User: The target is an ATP/GTP-binding protein from Streptomyces: MASVITKEKSDGRSYVRRAMVKLEELGLAETNGKDGKQAGTRTAGPGAPTIEPEAVARKAAASMRLAGPKVAGPRAAGTYVVGMPMWMWAEPSPSTFGPVSASATAGGVTVTATARVTSVRWSMGDGATVTCHGPGTPYRKSREVTESPDCGHLYERPSYDEPDGRYRGTATSTWTVTWSAPALGDGGQFTETRQTPFTVDVREVQVVNTR

The starting design is a 94-residue minibinder: ELHLLQFDIDELLENMGESPNMDQAEFVDKLFERLGMEILEKEKEGAFYFYVLKQGDKIFEAFLYLEDREVFFASTNKKAMKELLKEFEEKGFI

This is the structural model for those sequences.
Amino acid sequence: MASVITKEKSDGRSYVRRAMVKLEELGLAETNGKDGKQAGTRTAGPGAPTIEPEAVARKAAASMRLAGPKVAGPRAAGTYVVGMPMWMWAEPSPSTFGPVSASATAGGVTVTATARVTSVRWSMGDGATVTCHGPGTPYRKSREVTESPDCGHLYERPSYDEPDGRYRGTATSTWTVTWSAPALGDGGQFTETRQTPFTVDVREVQVVNTR
Amino acid sequence: ELHLLQFDIDELLENMGESPNMDQAEFVDKLFERLGMEILEKEKEGAFYFYVLKQGDKIFEAFLYLEDREVFFASTNKKAMKELLKEFEEKGFI
């Protein structure tokens, strides 16, 4: 058994969640070598040749339960019109945007990993993609309607001809996981993606101007 | 370029002296009448209403979102939209 301690941050505060994981789930296969119980107590020296710190970091990242963005704009049942500024945004939280941390100690080696979302790629269903570098800005009512300050889109065609009359989109978050294993003088980073589907009903605006 | 103005239904109801429980579609019909607007087209889909409105020689579109309790007015004519906002202010709707 190895202890995985997960730290979650929300509103600048750290939260700690402790999880117990089996060594085989971390790829530090003592359990299938339980017949080598004396080897399973290797806490003082360098780990067995089979300890690969990035592999431990990837297992630790799996324990963080990283999620896709919680899409809040476009609204799930929302109807929009061609030319209306779309504000894309997602509710930030530790599990959907991070930061989330986990550390694992096995065979005397501690690997610490921290994950955070570094971008969200919005496939809008109309052929457009928009890359945003944060959760977007929550839609803000204003007398004169304006474009999103950081994550927006303008639909140019209605969605009538799409399946069920709606564009089918996805919001794909890229999680960047940074890890370190100080006892080995090692560290690095890797990325993982998570996706959240959404749909948008876009209707045509037919403004008839007389000469 | 499409120009849009957004109004909160609850603000309009209060300022026009209507019940906060008034049906929104009924209320916007009254609002359009007070603005001297004729409904040329009206379409409903679920909690969304779409209107084409005529005010004298001007054409507007309006979008009523029942769940958000918002109505938008839209036109490609910037001057007409400025005049509409001024009319809301002058009539005390906002």

Where does it sit?

Expert: It lies across target loops comprising Arg75 to Pro85, Lys141 to Val145, and Arg203 to Val207. The binder's first strand pairs with the backbone of the middle segment, while side chains from its sheet, helices and loops cover the surrounding surface. Every structure and binding outcome here is a prediction, with no measurement behind it. Each design is compared with the parent sequence, meaning the best so far, and only changes that improve on it carry forward.

User: What does L4F do?

Expert: It comes out far ahead in the prediction and joins the parent sequence. On the binder's first strand, Leu4 rests against target Met84 and Val145, with a backbone hydrogen bond to Val145. Phe4 keeps all this and also reaches target Gly83 and Pro85, although binder Tyr65 loses touch with Met84. The broader ring probably fills this nonpolar patch more completely.

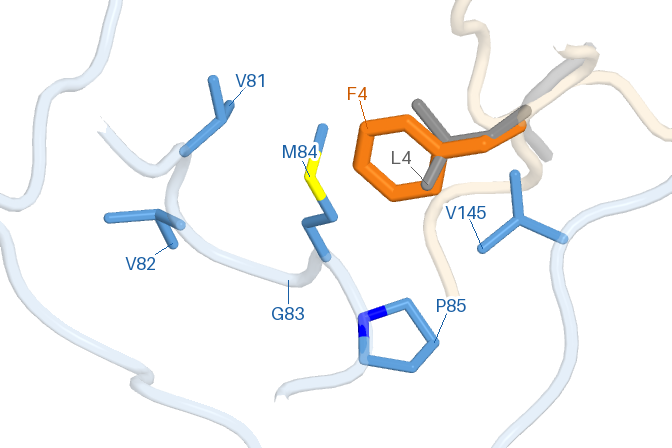
L4F, with the old side chain in gray, the new one in orange, and target residues including Gly83, Met84, Pro85 and Val145 in blue. Each close-up shows one of several predicted models, with close polar atoms joined by dashes; the text goes by what most predictions agree on, which may be fewer bonds.

User: How does D8W/L85H fare?

Expert: The pair is predicted to destabilize the complex. On the first strand, binder Asp8 trades its salt bridge with target Lys141 for tryptophan contacts along Lys141, Ser142 and Arg143. In the third helix, binder His85 meets target Arg143 as leucine does. Losing the charge pair may be the cost, but neither change is tested alone.

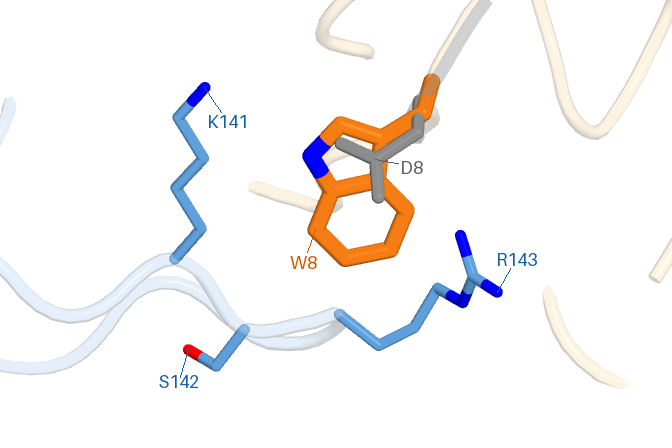
D8W beside target Lys141, Ser142 and Arg143.

User: And F63H?

Expert: This design falls behind in the prediction. Either ring at this position on the binder's fourth strand touches target Val81. Histidine is smaller and more polar, so it is plausibly a poorer partner for a valine.

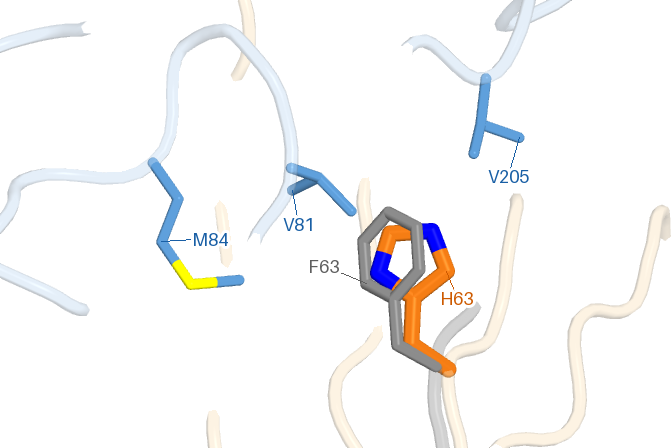
F63H with target Val81, Met84 and Val205.

User: What about D68E/F72Y?

Expert: The prediction puts it about level with the parent sequence, which stays as it is. Binder Glu68 preserves the loop's salt bridge to target Arg75, and binder Tyr72, on the fifth strand, still lies against target Met84 and Val145. Keeping the charge and the aromatic ring seems sufficient, at least in combination.

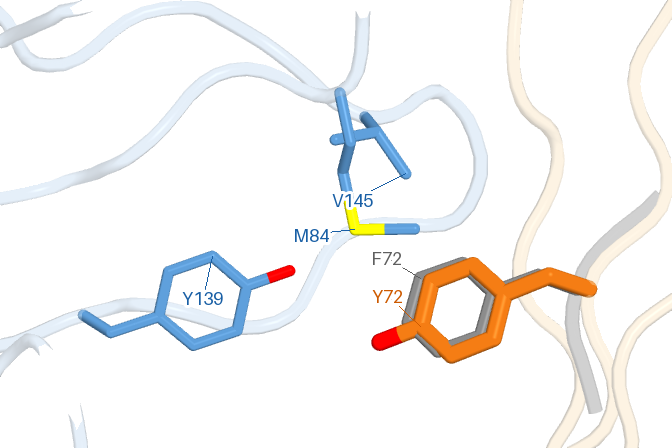
F72Y near target Met84, Tyr139 and Val145.

User: What happens with Y65F?

Expert: It is predicted to destabilize the complex. Tyr65, on the binder's fourth strand, leans on target Thr79 and hydrogen-bonds to its backbone. Phenylalanine retains the contact but lacks the hydroxyl for that bond, which likely explains the loss.

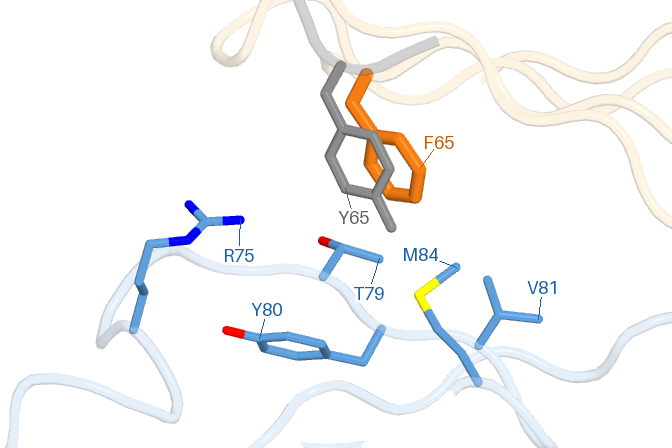
Y65F with target Arg75, Thr79, Tyr80 and Val81.

User: How does F4W compare?

Expert: Tryptophan comes out behind in the prediction. Binder Trp4 keeps the phenylalanine's contacts, adds target Val81 and hydrogen-bonds to the backbone of target Gly83. Elsewhere, new contacts form with target Thr79, Val81 and Val205, but binder Glu45 loses its salt bridge to target Arg203 and binder Phe72 leaves target Met84. The bulkier ring may fit only by disturbing other parts of the interface.

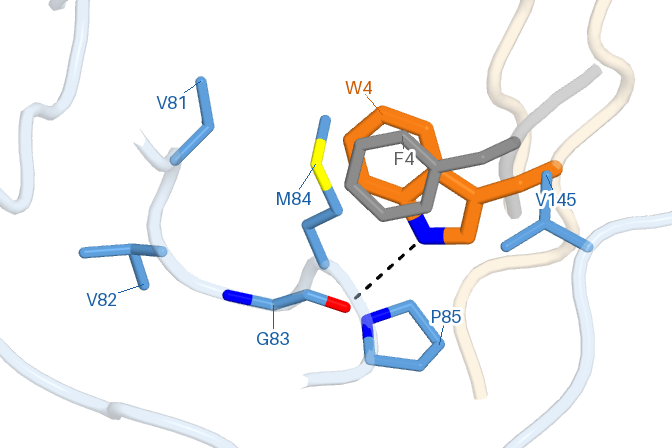
F4W among target Val81, Gly83, Met84, Pro85 and Val145.

User: And F48W?

Expert: The change is predicted to destabilize the complex. On the binder's third strand, either ring contacts target Thr79 and Arg203. However, binder Tyr65 moves its hydrogen bond from the backbone of target Thr79 to that of Ala77, and target Arg143 loses its contact with binder Leu5 and a hydrogen bond with binder Gln6. The cost of the extra bulk appears to be indirect.

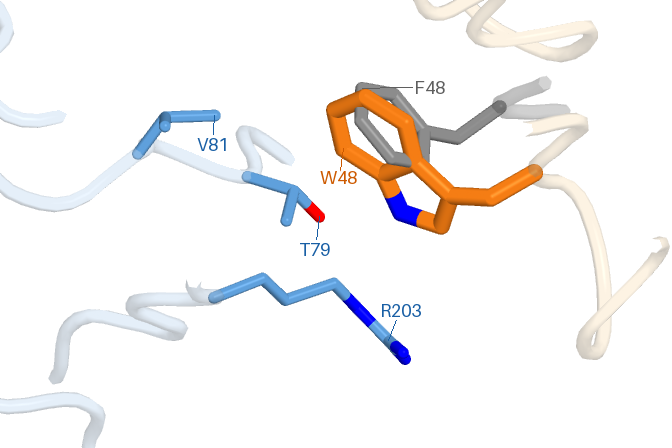
F48W beside target Thr79, Val81 and Arg203.

User: What does F7Y/F72V give?

Expert: A design that comes out far behind in the prediction. In the parent sequence, Phe7 on the first strand lies against target Arg143, and binder Phe72 covers target Met84 and Val145. The variant cannot be placed reliably, so its contacts are unknown. The added hydroxyl, the missing ring or both could be responsible.

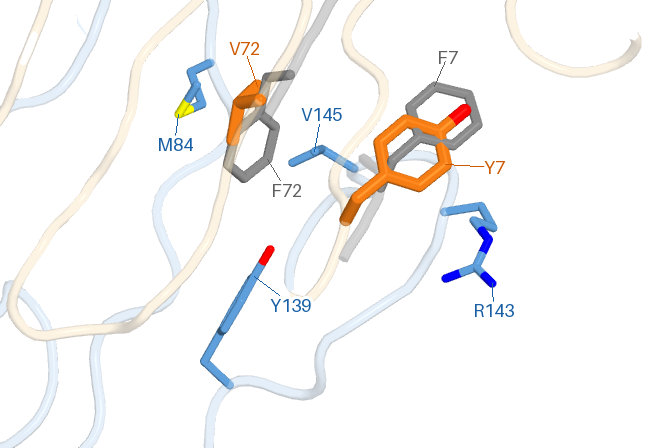
F7Y/F72V with target Met84, Tyr139, Arg143 and Val145.

User: What about F7V?

Expert: It is predicted to destabilize the complex greatly. Binder Val7 only grazes target Arg143, binder Gln6 loses a hydrogen bond to that arginine, and binder Leu5 parts from target Glu144. A flat aromatic face suits arginine, and a short, branched side chain probably cannot offer the same support.

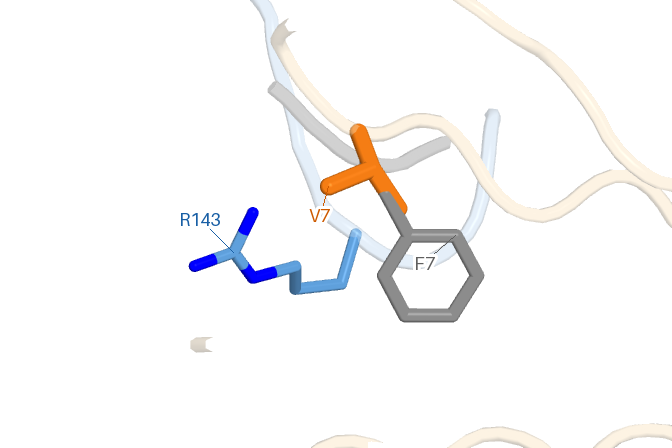
F7V next to target Arg143.

User: How does E11A do?

Expert: In the prediction it lands far behind. Glu11, in the binder's first helix, forms a salt bridge with target Arg143, whereas alanine makes no lasting contact. The binder shifts, its Phe63 leaving target Val81 while its Phe48 gains Val81 and Val205. A new salt bridge between binder Glu67 and target Arg75 apparently cannot replace the one lost.

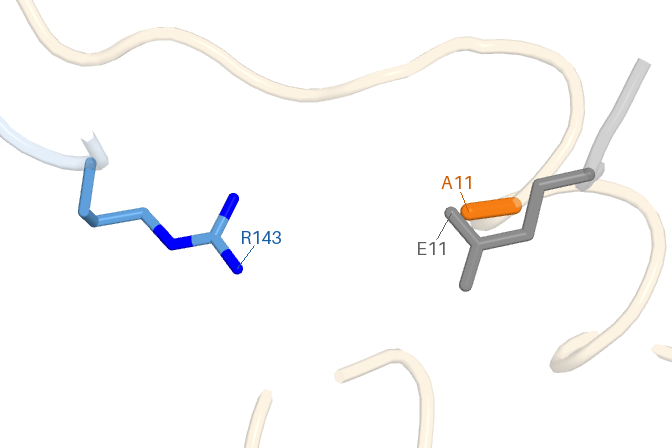
E11A with target Arg143.

User: And F48H/F63Y?

Expert: Together they are predicted to destabilize the complex severely. In the parent sequence, Phe48 meets target Thr79 and Arg203, and Phe63 meets target Val81. No trustworthy arrangement emerges for the variant. Both changes make this face of the sheet more polar, which may suit it poorly, but their effects cannot be separated.

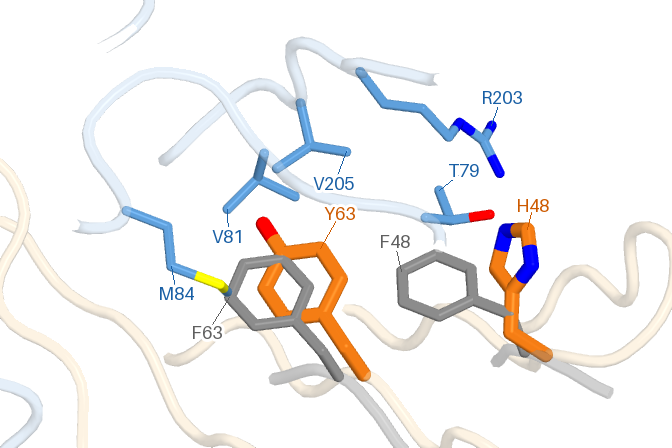
F48H/F63Y near target Thr79, Val81, Arg203 and Val205.

User: What does L5F do?

Expert: Predicted stability is essentially unchanged, so leucine stays. On the first strand, binder Leu5 touches target Arg143 and Glu144, while Phe5 touches only Glu144. The ring seems tolerated without offering any advantage.

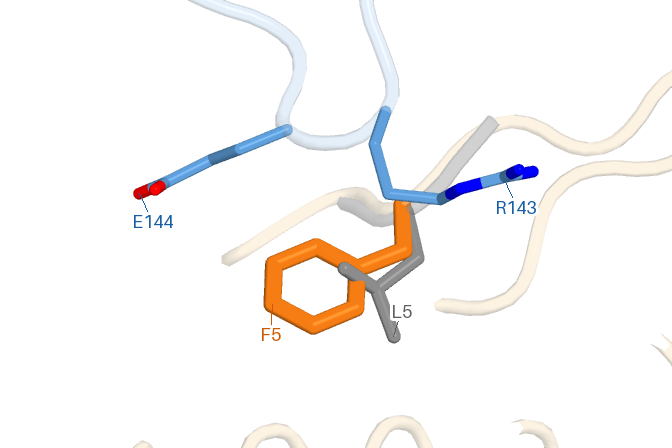
L5F beside target Arg143 and Glu144.

User: How about F7K?

Expert: Lysine comes out far behind in the prediction. It removes the binder ring that lies against target Arg143, and the resulting placement is too uncertain to describe. A positive charge beside arginine is probably unfavorable, though the valine result suggests that losing the ring is costly in itself.

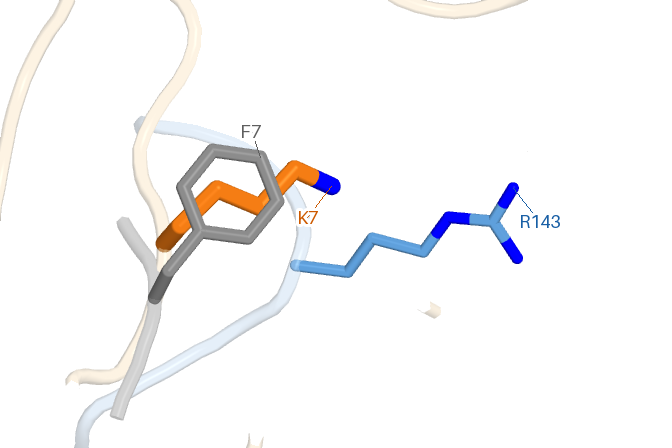
F7K near target Arg143.

User: What happens with Q6H/E43Q?

Expert: This pair is predicted to destabilize the complex sharply. On the first strand, binder His6 keeps glutamine's contact with target Lys141 and its backbone pairing with Arg143. It gains a hydrogen bond to target Tyr139 but loses the additional one to Arg143. On the second strand, binder Gln43 brushes target Val208, where glutamate has no stable partner. The binder also shifts, separating its Phe4, Glu45 and Phe50 from target Pro85, Arg203 and Val205, respectively. Those losses may outweigh the local gain.

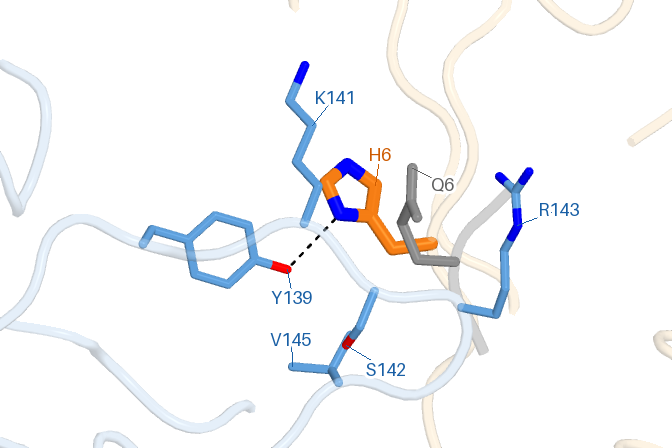
Q6H with target Tyr139, Lys141 and Arg143.

User: And E11Y?

Expert: The prediction leaves it far behind the parent sequence. Binder Tyr11 makes only glancing contact with target Arg143 in place of the salt bridge. That arginine also loses its contact with binder Leu5 and a hydrogen bond with binder Gln6. Taken with alanine, this suggests that the position needs its negative charge.

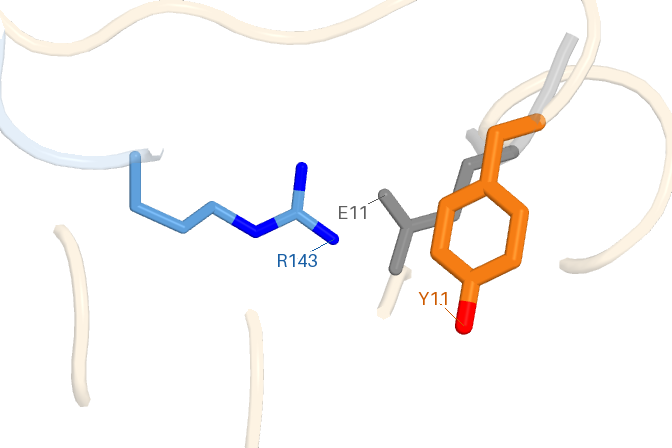
E11Y beside target Arg143.

User: How does L2K/E43Q fare?

Expert: It is predicted to stabilize the complex, and both changes enter the parent sequence. In the binder's opening loop, Lys2 skims target Val82 and Gly83 just as leucine does. Binder Gln43 lightly touches target Gln206, while Glu43 has no persistent contact. These faint contacts do not explain the gain, and neither change can be credited alone. E43Q also appears alongside Q6H, so the outcome depends on what accompanies it.

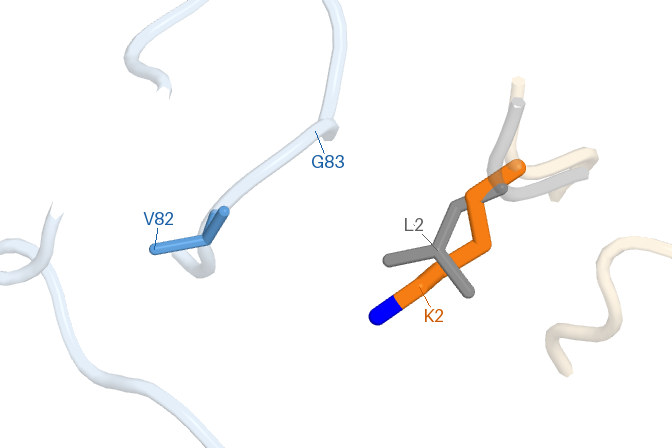
L2K next to target Val82 and Gly83.

User: What about F4S?

Expert: Serine comes out far behind in the prediction. Binder Phe4 spans target Gly83, Met84, Pro85 and Val145, and without it the binder has no dependable placement. A small polar side chain presumably leaves that patch uncovered. Of the residues tried here, phenylalanine seems the best match in size and character.

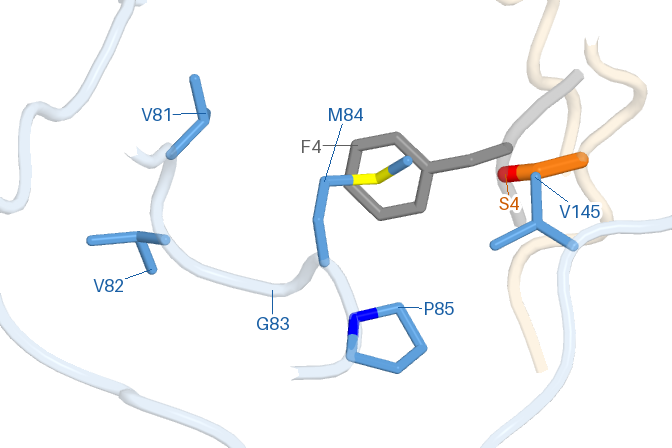
F4S among target Gly83, Met84, Pro85 and Val145.

User: And F50M?

Expert: This change is predicted to stabilize the complex and is kept. On the third strand, binder Phe50 contacts target Val205, whereas Met50 runs along Arg203, Glu204 and Val205. Binder Phe48 also gains target Val81, although binder Gln6 loses a hydrogen bond it makes to target Tyr139 in the parent sequence. Flexible methionine may follow this loop better than a rigid ring can.

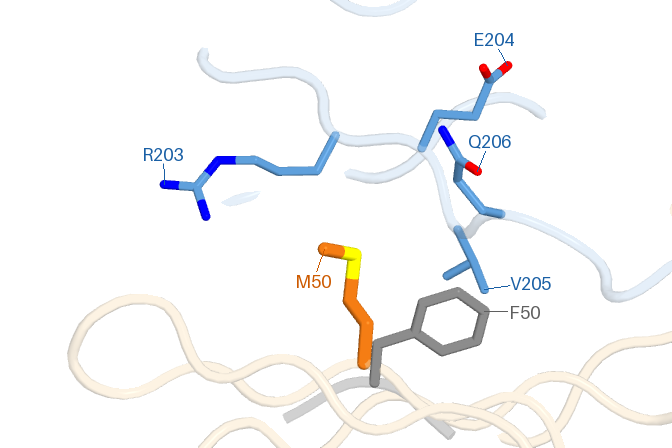
F50M with target Arg203, Glu204, Val205 and Gln206.

User: Which design is best overall?

Expert: The one carrying L2K/L4F/E43Q/F50M, which comes out far ahead of the start in the prediction and has a confidently modelled interface: EKHFLQFDIDELLENMGESPNMDQAEFVDKLFERLGMEILEKQKEGAFYMYVLKQGDKIFEAFLYLEDREVFFASTNKKAMKELLKEFEEKGFI

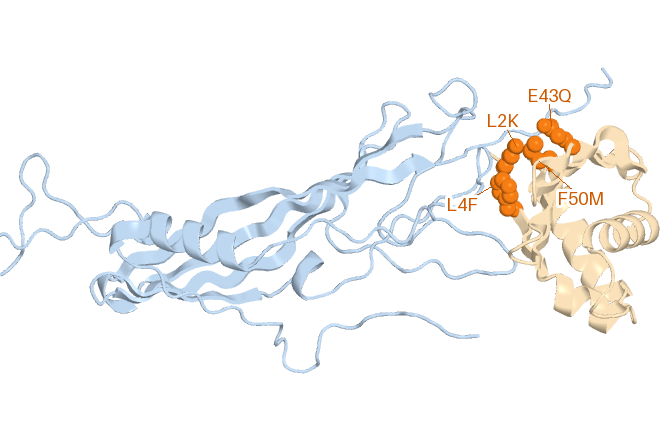
The whole final complex, with the target in pale blue, the binder in pale orange, and side chains that differ from the start as orange spheres.

User: What does this target want from a binder?

Expert: The predictions favor a first strand that pairs with the backbone of target Arg143 and Val145, with binder Phe4 covering the nonpolar patch around target Met84. They also strongly favor giving target Arg143 both an aromatic partner, binder Phe7, and an acidic one, binder Glu11.

Across the binder's sheet, they prefer Phe48 and Phe63 near target Val81, Tyr65 with its hydroxyl at the backbone of target Thr79, and flexible Met50 along target Arg203 to Val205. The best design also keeps a ring at binder position 72 and salt bridges from binder acids to target Arg75, Lys141 and Arg203, though these are not tested singly. Binder Lys2 and Gln43 are supported only as a pair.

On the binder, the predictions argue against shrinking position 4, putting tryptophan at 4 or 48, replacing the ring at 7 with a short or positive side chain, removing the charge at 11 or the hydroxyl at 65, and making 63 more polar. Extra local contacts are no guarantee of better predicted binding when established ones are lost elsewhere.